The target is a protein from Eubacteriales annotated as "transposase and inactivated derivatives", and this sequence may be just one domain of it.

Target sequence: MKFKELLKRTGNDVQIEVYNLPKKAYICTVCNHSAIPEEIWKSNIASVFPIDSKTLGVLVIENVKKS

The site combines strand residues, including Glu17, Tyr19, Ala46, Phe49, Ile51, Asp52, Leu59 and Ile61, with loop residues such as Met1, Leu21 and Asn44. The binder is a 126-residue nanobody, numbered sequentially along its chain.

Starting design: QVQLVESGGGPVEAGGSLRLSCAASGRTFDDYNYAWFRQAPGKEREFLSVLNRGGVIMSIADSVKGRFTMSRDPAKITVYLQMNGLKPEDTAVYYCAAFSVNVDFRRRPVTISVDWGQGTQVTVSS

Co-folded model of the target and the binder:
Amino acid sequence: MKFKELLKRTGNDVQIEVYNLPKKAYICTVCNHSAIPEEIWKSNIASVFPIDSKTLGVLVIENVKKS
Amino acid sequence: QVQLVESGGGPVEAGGSLRLSCAASGRTFDDYNYAWFRQAPGKEREFLSVLNRGGVIMSIADSVKGRFTMSRDPAKITVYLQMNGLKPEDTAVYYCAAFSVNVDFRRRPVTISVDWGQGTQVTVSS
Repeated sequence: MKFKELLKRTGNDVQIEVYNLPKKAYICTVCNHSAIPEEIWKSNIASVFPIDSKTLGVLVIENVKKS
Repeated sequence: QVQLVESGGGPVEAGGSLRLSCAASGRTFDDYNYAWFRQAPGKEREFLSVLNRGGVIMSIADSVKGRFTMSRDPAKITVYLQMNGLKPEDTAVYYCAAFSVNVDFRRRPVTISVDWGQGTQVTVSS
């Protein structure tokens, strides 16, 4: 599943906190669908987990890119 | 914490198939999500596929979609990667990973743990 597919299934009033695998680091919080970085939008999802009643956690898979 | 041992790699001709195994040592096989990655020489580690705790494939990389399939056997405490239609560009060390997400009682920070296997070499000849 891609991150963009998750958004289609998520209510507009739900915040999404994004975390990275394998870096195990917080990336960002998505409160507005129009402000999502392209690399997150197209990312594969490793896990989806509840954080609280208004917030969903999403672990995305990020390849480390070197120039 | 889980120990992982990959096996089933080796030389294979282009167009061939291999099934990789990832044997987990641990009592809580169902408490972890499992993933396969690979790393070719001089390249970054590349994601392949991830299986959630319920045995559902959450994601698969576009580069291997339709050719690679992840599965598990809880009775053998083992995760598999079935690789079909192998190409020379699939040559890499293949790694199994087990990971879990913990949200503490304050719900922040989120804690992620990852355990890696040592890898198994797959070499695809033309």

All structures here are computer models, and every effect on binding is predicted from them rather than measured. Each variant is built on the best design so far, which I call the parent sequence. Swaps are always in the binder.

## Positions 103, 107 and 108

With leucine in place of Val103, asparagine in place of Arg107 and tyrosine in place of Arg108, all in CDR3, affinity is estimated to be far lower than that of the parent sequence. In the parent, Val103 rests on the target's Phe49, Arg107 lies against its Asp52, and Arg108 forms salt bridges with its Glu17 and Asp52. The variant cannot be placed reliably, but removing positive charge beside acidic residues is a plausible cause.

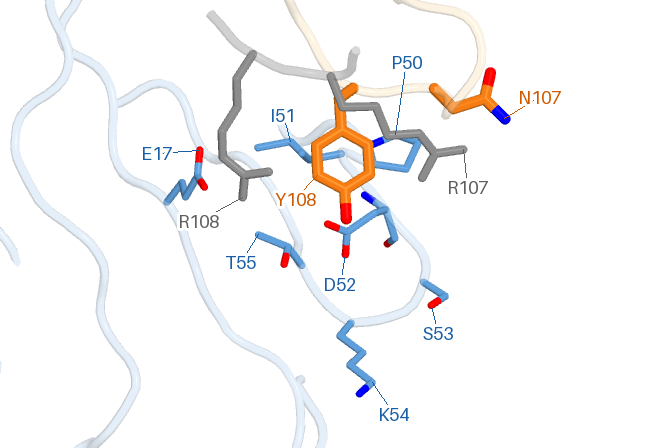
Tyrosine at 108 and asparagine at 107, overlaid on the parent's pose, with old side chains gray, new ones orange and target residues, including Glu17 and Asp52, blue. Only one of the repeated predictions is pictured each time, with dashes for its possible hydrogen bonds; a bond that most other predictions lack is treated as absent in the text.

## Positions 30, 52, 58 and 99

Owing to serine in place of Asp30, leucine in place of Asn52, serine in place of Met58 and tryptophan in place of Phe99, the complex is predicted to weaken. The first two positions have no stable contacts, and Met58 makes a backbone-to-backbone hydrogen bond with the target's Met1. Phe99, in CDR3, sits against the target's Leu21, Ala46 and Leu59. Tryptophan may be too large there, though the variant's pose is uncertain.

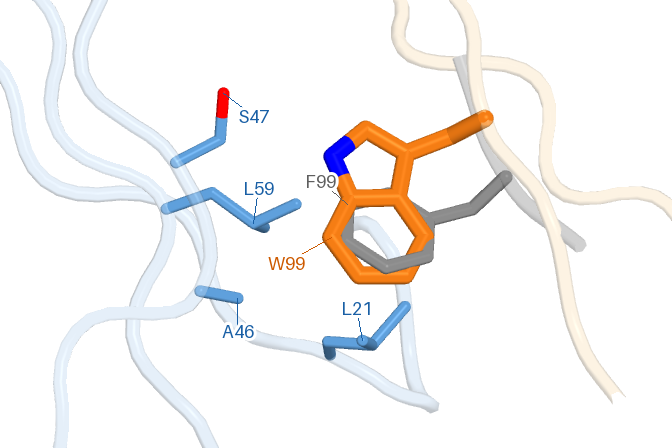
Tryptophan at 99 with the target's Leu21, Ala46 and Leu59.

## Positions 59 and 107

The variant with aspartate in place of Ser59 and methionine in place of Arg107 is expected to bind far less avidly than the parent sequence. Ser59, in CDR2, hydrogen-bonds to the target's backbone at Met1 and Ile45 and touches its Asn44. No dependable pose emerges, but aspartate probably cannot reproduce the hydroxyl's bonds, and methionine removes a charge next to the target's Asp52.

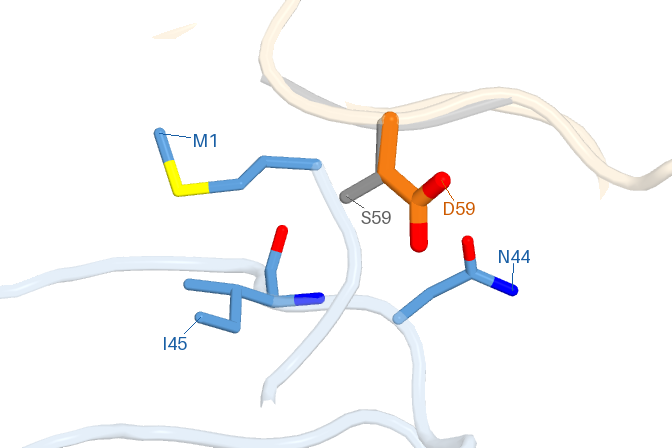
Aspartate at 59, overlaid on the parent's pose, with the target's Met1, Asn44 and Ile45.

## Positions 58, 59, 99 and 108

Putting tyrosine in place of Met58, alanine in place of Ser59, glutamine in place of Phe99 and lysine in place of Arg108 is predicted to disfavor complex formation strongly. Alanine lacks the hydroxyl, glutamine brings a polar amide to a hydrophobic patch, and lysine keeps the charge but not arginine's broad guanidinium group. With the binding mode unresolved, any of these could be responsible.

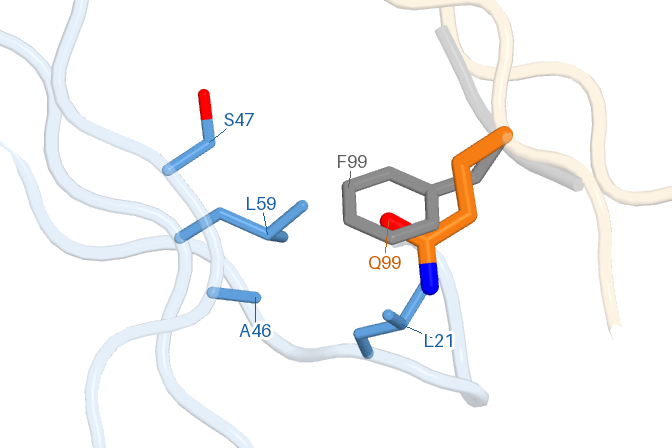
Glutamine at 99, overlaid on the parent's pose, with the target's Leu21, Ala46 and Leu59.

## Positions 58, 99, 110 and 114

Using isoleucine in place of Met58, arginine in place of Phe99, asparagine in place of Val110 and tryptophan in place of Val114 is predicted to reduce affinity sharply. In the parent's CDR3, Val110 nestles against the target's Tyr19, Phe49 and Ile51, and Val114 meets its Lys24. The new contacts are unknown, but burying a charge at 99 and an amide at 110 would probably be costly.

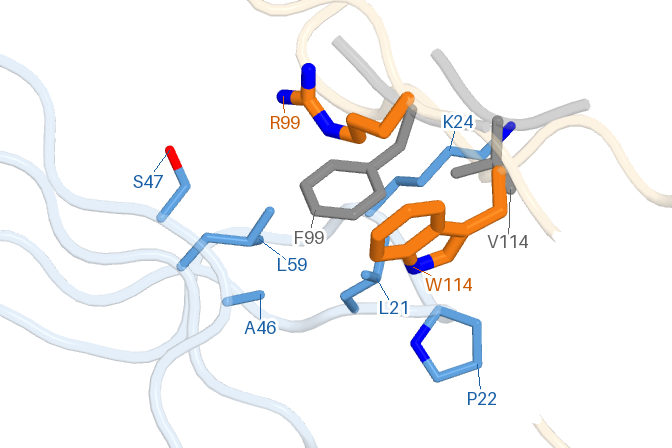
Arginine at 99 and tryptophan at 114, overlaid on the parent's pose, with the target's Leu21, Lys24 and Leu59.

## Positions 108, 112 and 114

With glycine in place of Arg108, valine in place of Ile112 and glutamate in place of Val114, estimated affinity falls well below that of the parent sequence. Glycine cannot form salt bridges, and valine shortens a side chain that lies against the target's Tyr19 and Lys24. Glutamate could in principle pair with that lysine, but no trustworthy pose supports this.

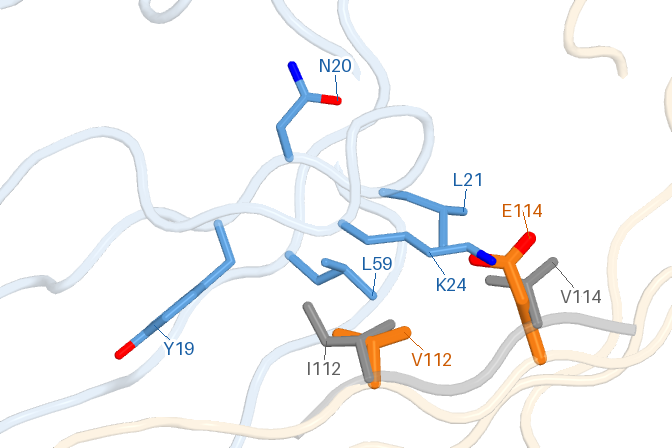
Valine at 112 and glutamate at 114 with the target's Tyr19, Leu21 and Lys24.

## Positions 58, 101 and 108

Owing to leucine in place of Met58, phenylalanine in place of Val101 and leucine in place of Arg108, the modelled complex weakens greatly and has no well-defined arrangement. Val101, in CDR3, touches the target's Phe49, so a ring might crowd that spot. Leucine at 108 also leaves the target's Glu17 and Asp52 without their salt-bridge partner.

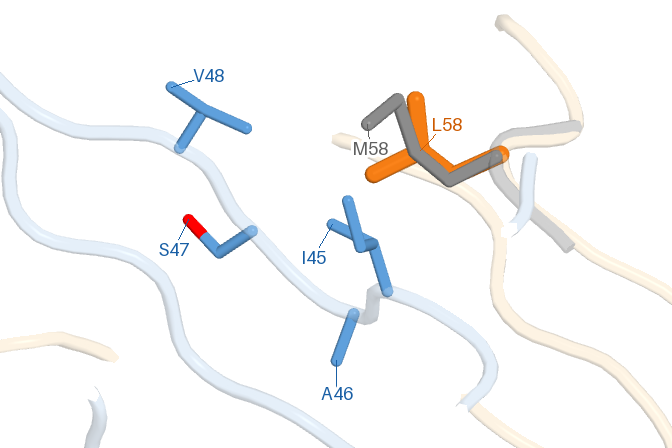
Leucine at 58, overlaid on the parent's pose, with the target's Ile45 through Val48.

## Positions 50, 58 and 108

The variant with tryptophan in place of Val50, asparagine in place of Met58 and lysine in place of Arg108 is expected to bind much less avidly than the parent sequence. Val50, in CDR2, fits against the target's Ala46 and Ile61, where an indole may not have room. The placement is unreliable, so this remains a guess.

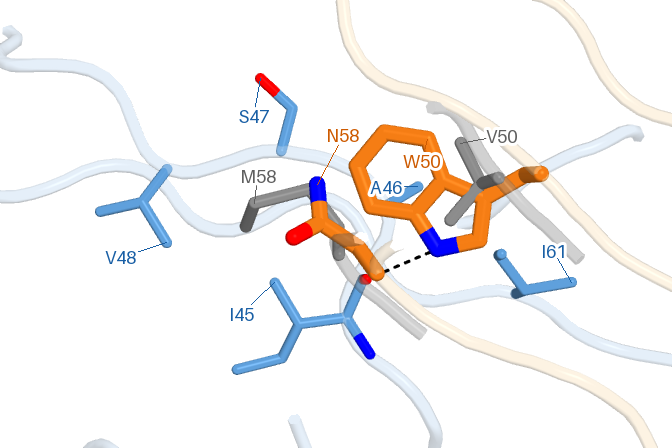
Tryptophan at 50 and asparagine at 58 with the target's Ala46, Ser47 and Ile61.

## Positions 33, 58 and 102

Putting aspartate in place of Asn33, isoleucine in place of Met58 and threonine in place of Asn102 is predicted to favor complex formation, and this becomes the parent sequence. Position 33, in CDR1, goes from no stable contact to grazing the target's Ser47, while 102 still has none. Ile58 keeps the bond to the target's Met1, which uses only backbone atoms. The unchanged Ile112 now also reaches the target's Leu59, hinting at a closer CDR3 fit, though no single swap can be credited.

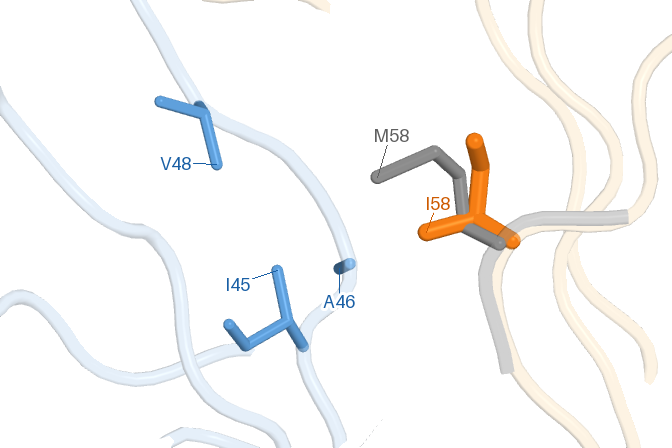
Isoleucine at 58 with the target's Ile45, Ala46 and Val48.

## Positions 59 and 110

Using glutamate in place of Ser59 and isoleucine in place of Val110 is predicted to reduce affinity greatly compared with the parent sequence. Glutamate is long and charged where a small hydroxyl meets the target's backbone, and isoleucine adds bulk beside its Tyr19, Phe49 and Ile51. Without a credible pose, the two effects cannot be separated.

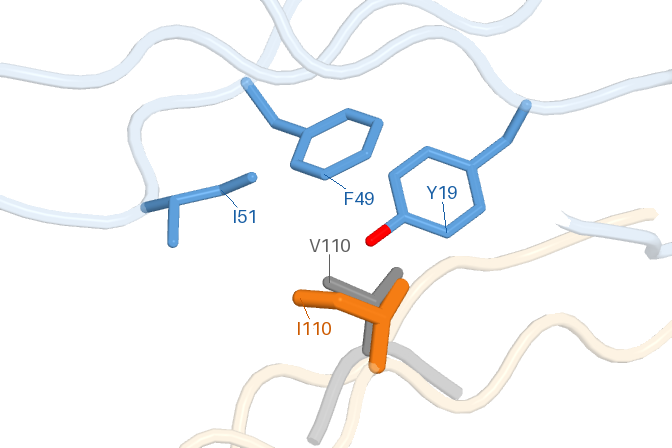
Isoleucine at 110 with the target's Tyr19, Phe49 and Ile51.

## Positions 59 and 103

With leucine in place of Ser59 and isoleucine in place of Val103, affinity is estimated to be much lower than that of the parent sequence. The model again finds no convincing placement. Isoleucine is a modest change beside the target's Phe49, so I suspect leucine, whose side chain cannot hydrogen-bond to the target's Met1 or Ile45.

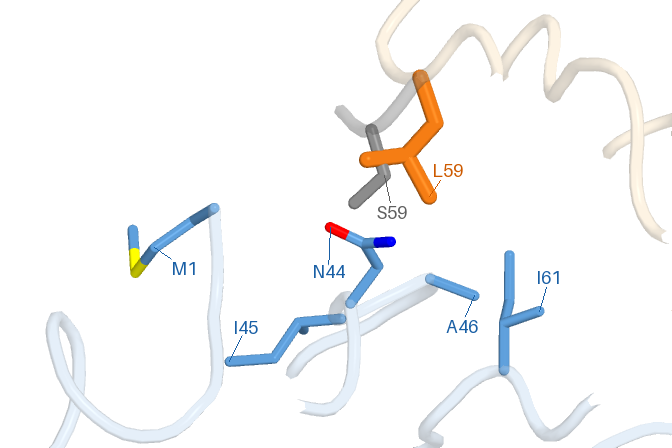
Leucine at 59 with the target's Met1, Asn44 and Ile45.

## Positions 50, 101 and 108

Owing to arginine in place of Val50, threonine in place of Val101 and serine in place of Arg108, the complex is expected to weaken severely. Its geometry is uncertain, but the swaps put a long, charged side chain by the target's Ala46, add polarity by its Phe49 and remove the charge facing its Glu17 and Asp52.

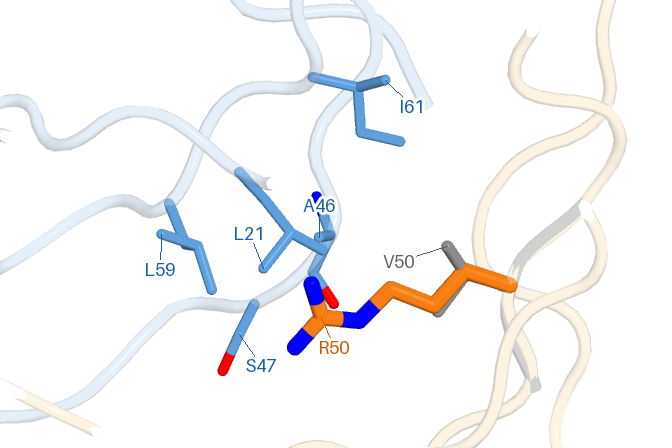
Arginine at 50, overlaid on the parent's pose, with the target's Ala46, Leu59 and Ile61.

## Positions 33 and 112

The variant with threonine in place of Asp33 and leucine in place of Ile112 is predicted to bind less avidly than the parent sequence. Position 33 merely brushes the target's Ala46 instead of its Ser47. Leu112 still meets the target's Lys24 and Leu59 but loses Tyr19, and Val110 loses the target's Ile51. Moving the side-chain branch may be enough to loosen this part of CDR3.

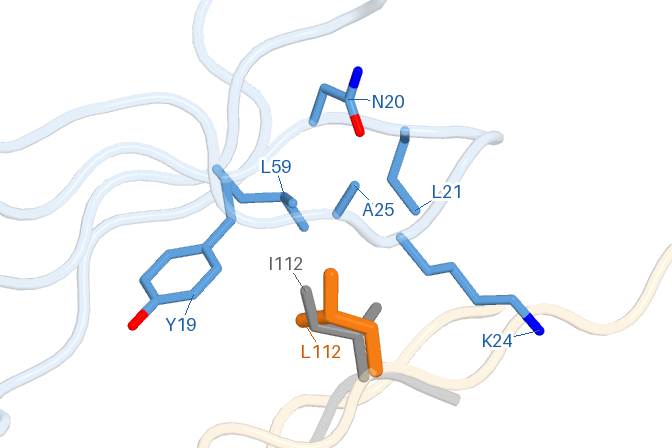
Leucine at 112 with the target's Tyr19, Lys24 and Leu59.

## Positions 58, 99, 108 and 114

Putting lysine in place of Ile58, isoleucine in place of Phe99, phenylalanine in place of Arg108 and isoleucine in place of Val114 is expected to disfavor complex formation. Lys58 keeps the backbone bond, but Ile99 retains only the target's Leu21, and Phe108 makes no lasting contact. Val110 and Trp116 also lose the target's Ile51 and Pro22, respectively.

There are gains: Ile114 adds the target's Leu21, Asp33 hydrogen-bonds to its Ser47, and Ile57 meets its Met1 and Ile45. These apparently cannot offset the lost packing and salt bridges.

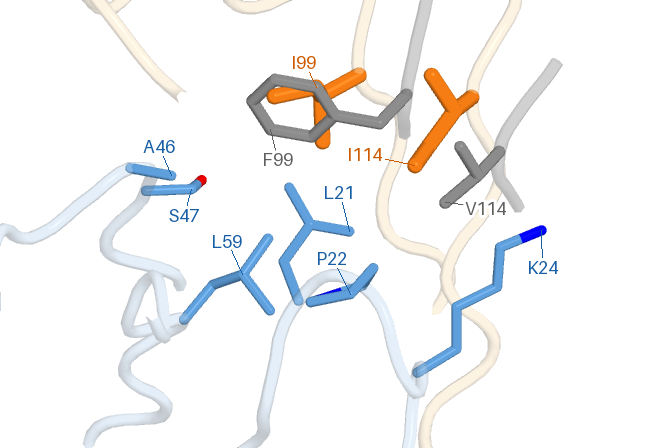
Isoleucines at 99 and 114 with the target's Leu21, Lys24, Ala46 and Leu59.

## Positions 56 and 114

Using glutamate in place of Val56 and leucine in place of Val114 is predicted to enhance affinity, and both carry forward into the parent sequence. Position 56 has no stable contact either way. Valine at 114 reaches only the target's Lys24, whereas leucine also covers Leu21 and Pro22, although Trp116 gives up that proline. The longer hydrophobic side chain is the likelier contributor, but it is not tested alone.

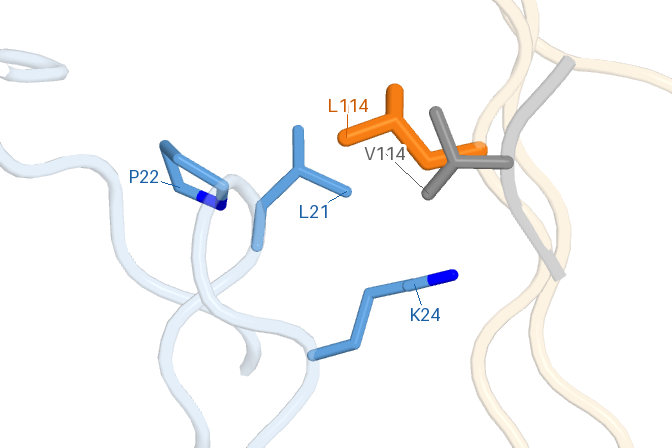
Leucine at 114 with the target's Leu21, Pro22 and Lys24.

## Positions 33, 59, 101 and 112

With serine in place of Asp33, threonine in place of Ser59, leucine in place of Val101 and leucine in place of Ile112, estimated affinity drops far below that of the parent sequence. No pose is secure. Threonine keeps a hydroxyl, but its methyl may not fit against the target's backbone, and Leu112 has already accompanied a loss of contact with the target's Tyr19.

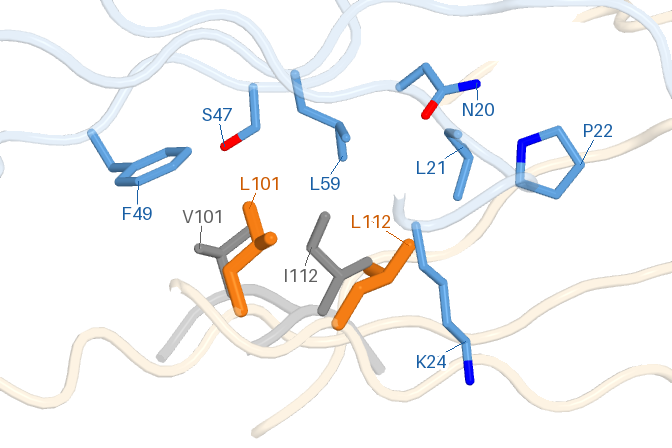
Leucines at 112 and 101 with the target's Lys24, Phe49 and Leu59.

## Positions 31, 56, 105 and 109

Owing to arginine in place of each of Asp31, Glu56, Phe105 and Pro109, the complex is predicted to strengthen, and the swaps are kept. None of the old residues has a stable contact, and of the new ones only Arg105 even skims the target, at Ile51. The unchanged Arg108 gains a hydrogen bond to the target's Thr55. CDR3 may settle differently, but the contacts explain little of the gain.

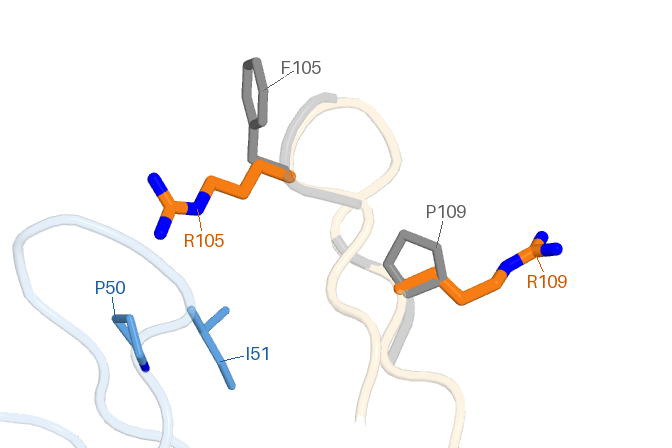
Arginines at 105 and 109 with the target's Pro50 and Ile51.

## The resulting design

That last variant is the best overall, predicted to bind far better than the start, with moderate confidence in its interface. It carries Arg31, Asp33, Arg56, Ile58, Thr102, Arg105, Arg109 and Leu114.

Final design: QVQLVESGGGPVEAGGSLRLSCAASGRTFDRYDYAWFRQAPGKEREFLSVLNRGGRIISIADSVKGRFTMSRDPAKITVYLQMNGLKPEDTAVYYCAAFSVTVDRRRRRVTISLDWGQGTQVTVSS

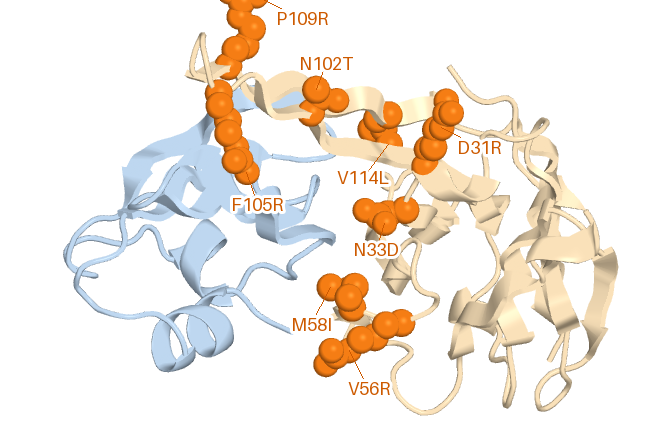
The whole final complex, with the target pale blue, the binder pale orange and side chains that differ from the start as orange spheres.

## What this target wants

The predictions favor a largely hydrophobic CDR3: phenylalanine at 99 against the target's Leu21, Ala46 and Leu59, valines at 101, 103 and 110 around its Phe49, isoleucine at 112 reaching its Tyr19, and leucine at 114 over its Leu21, Pro22 and Lys24. In CDR2, they favor a compact valine at 50 by the target's Ala46, while position 58 bonds through its backbone and allows some variety. The framework adds packing from Phe37, Glu44 and Phe47, and a salt bridge from Asp62 to the target's Lys2.

The favored polar anchors are Ser59, bonding to the target's backbone, and Arg108, pairing with its Glu17 and Asp52. Every variant replacing either is predicted to bind worse, even with threonine or lysine, although other swaps always come along. The predictions argue against disturbing these anchors or Phe99, and against putting charge or large rings where valines already fit. They are kinder to changes around the edge of the interface.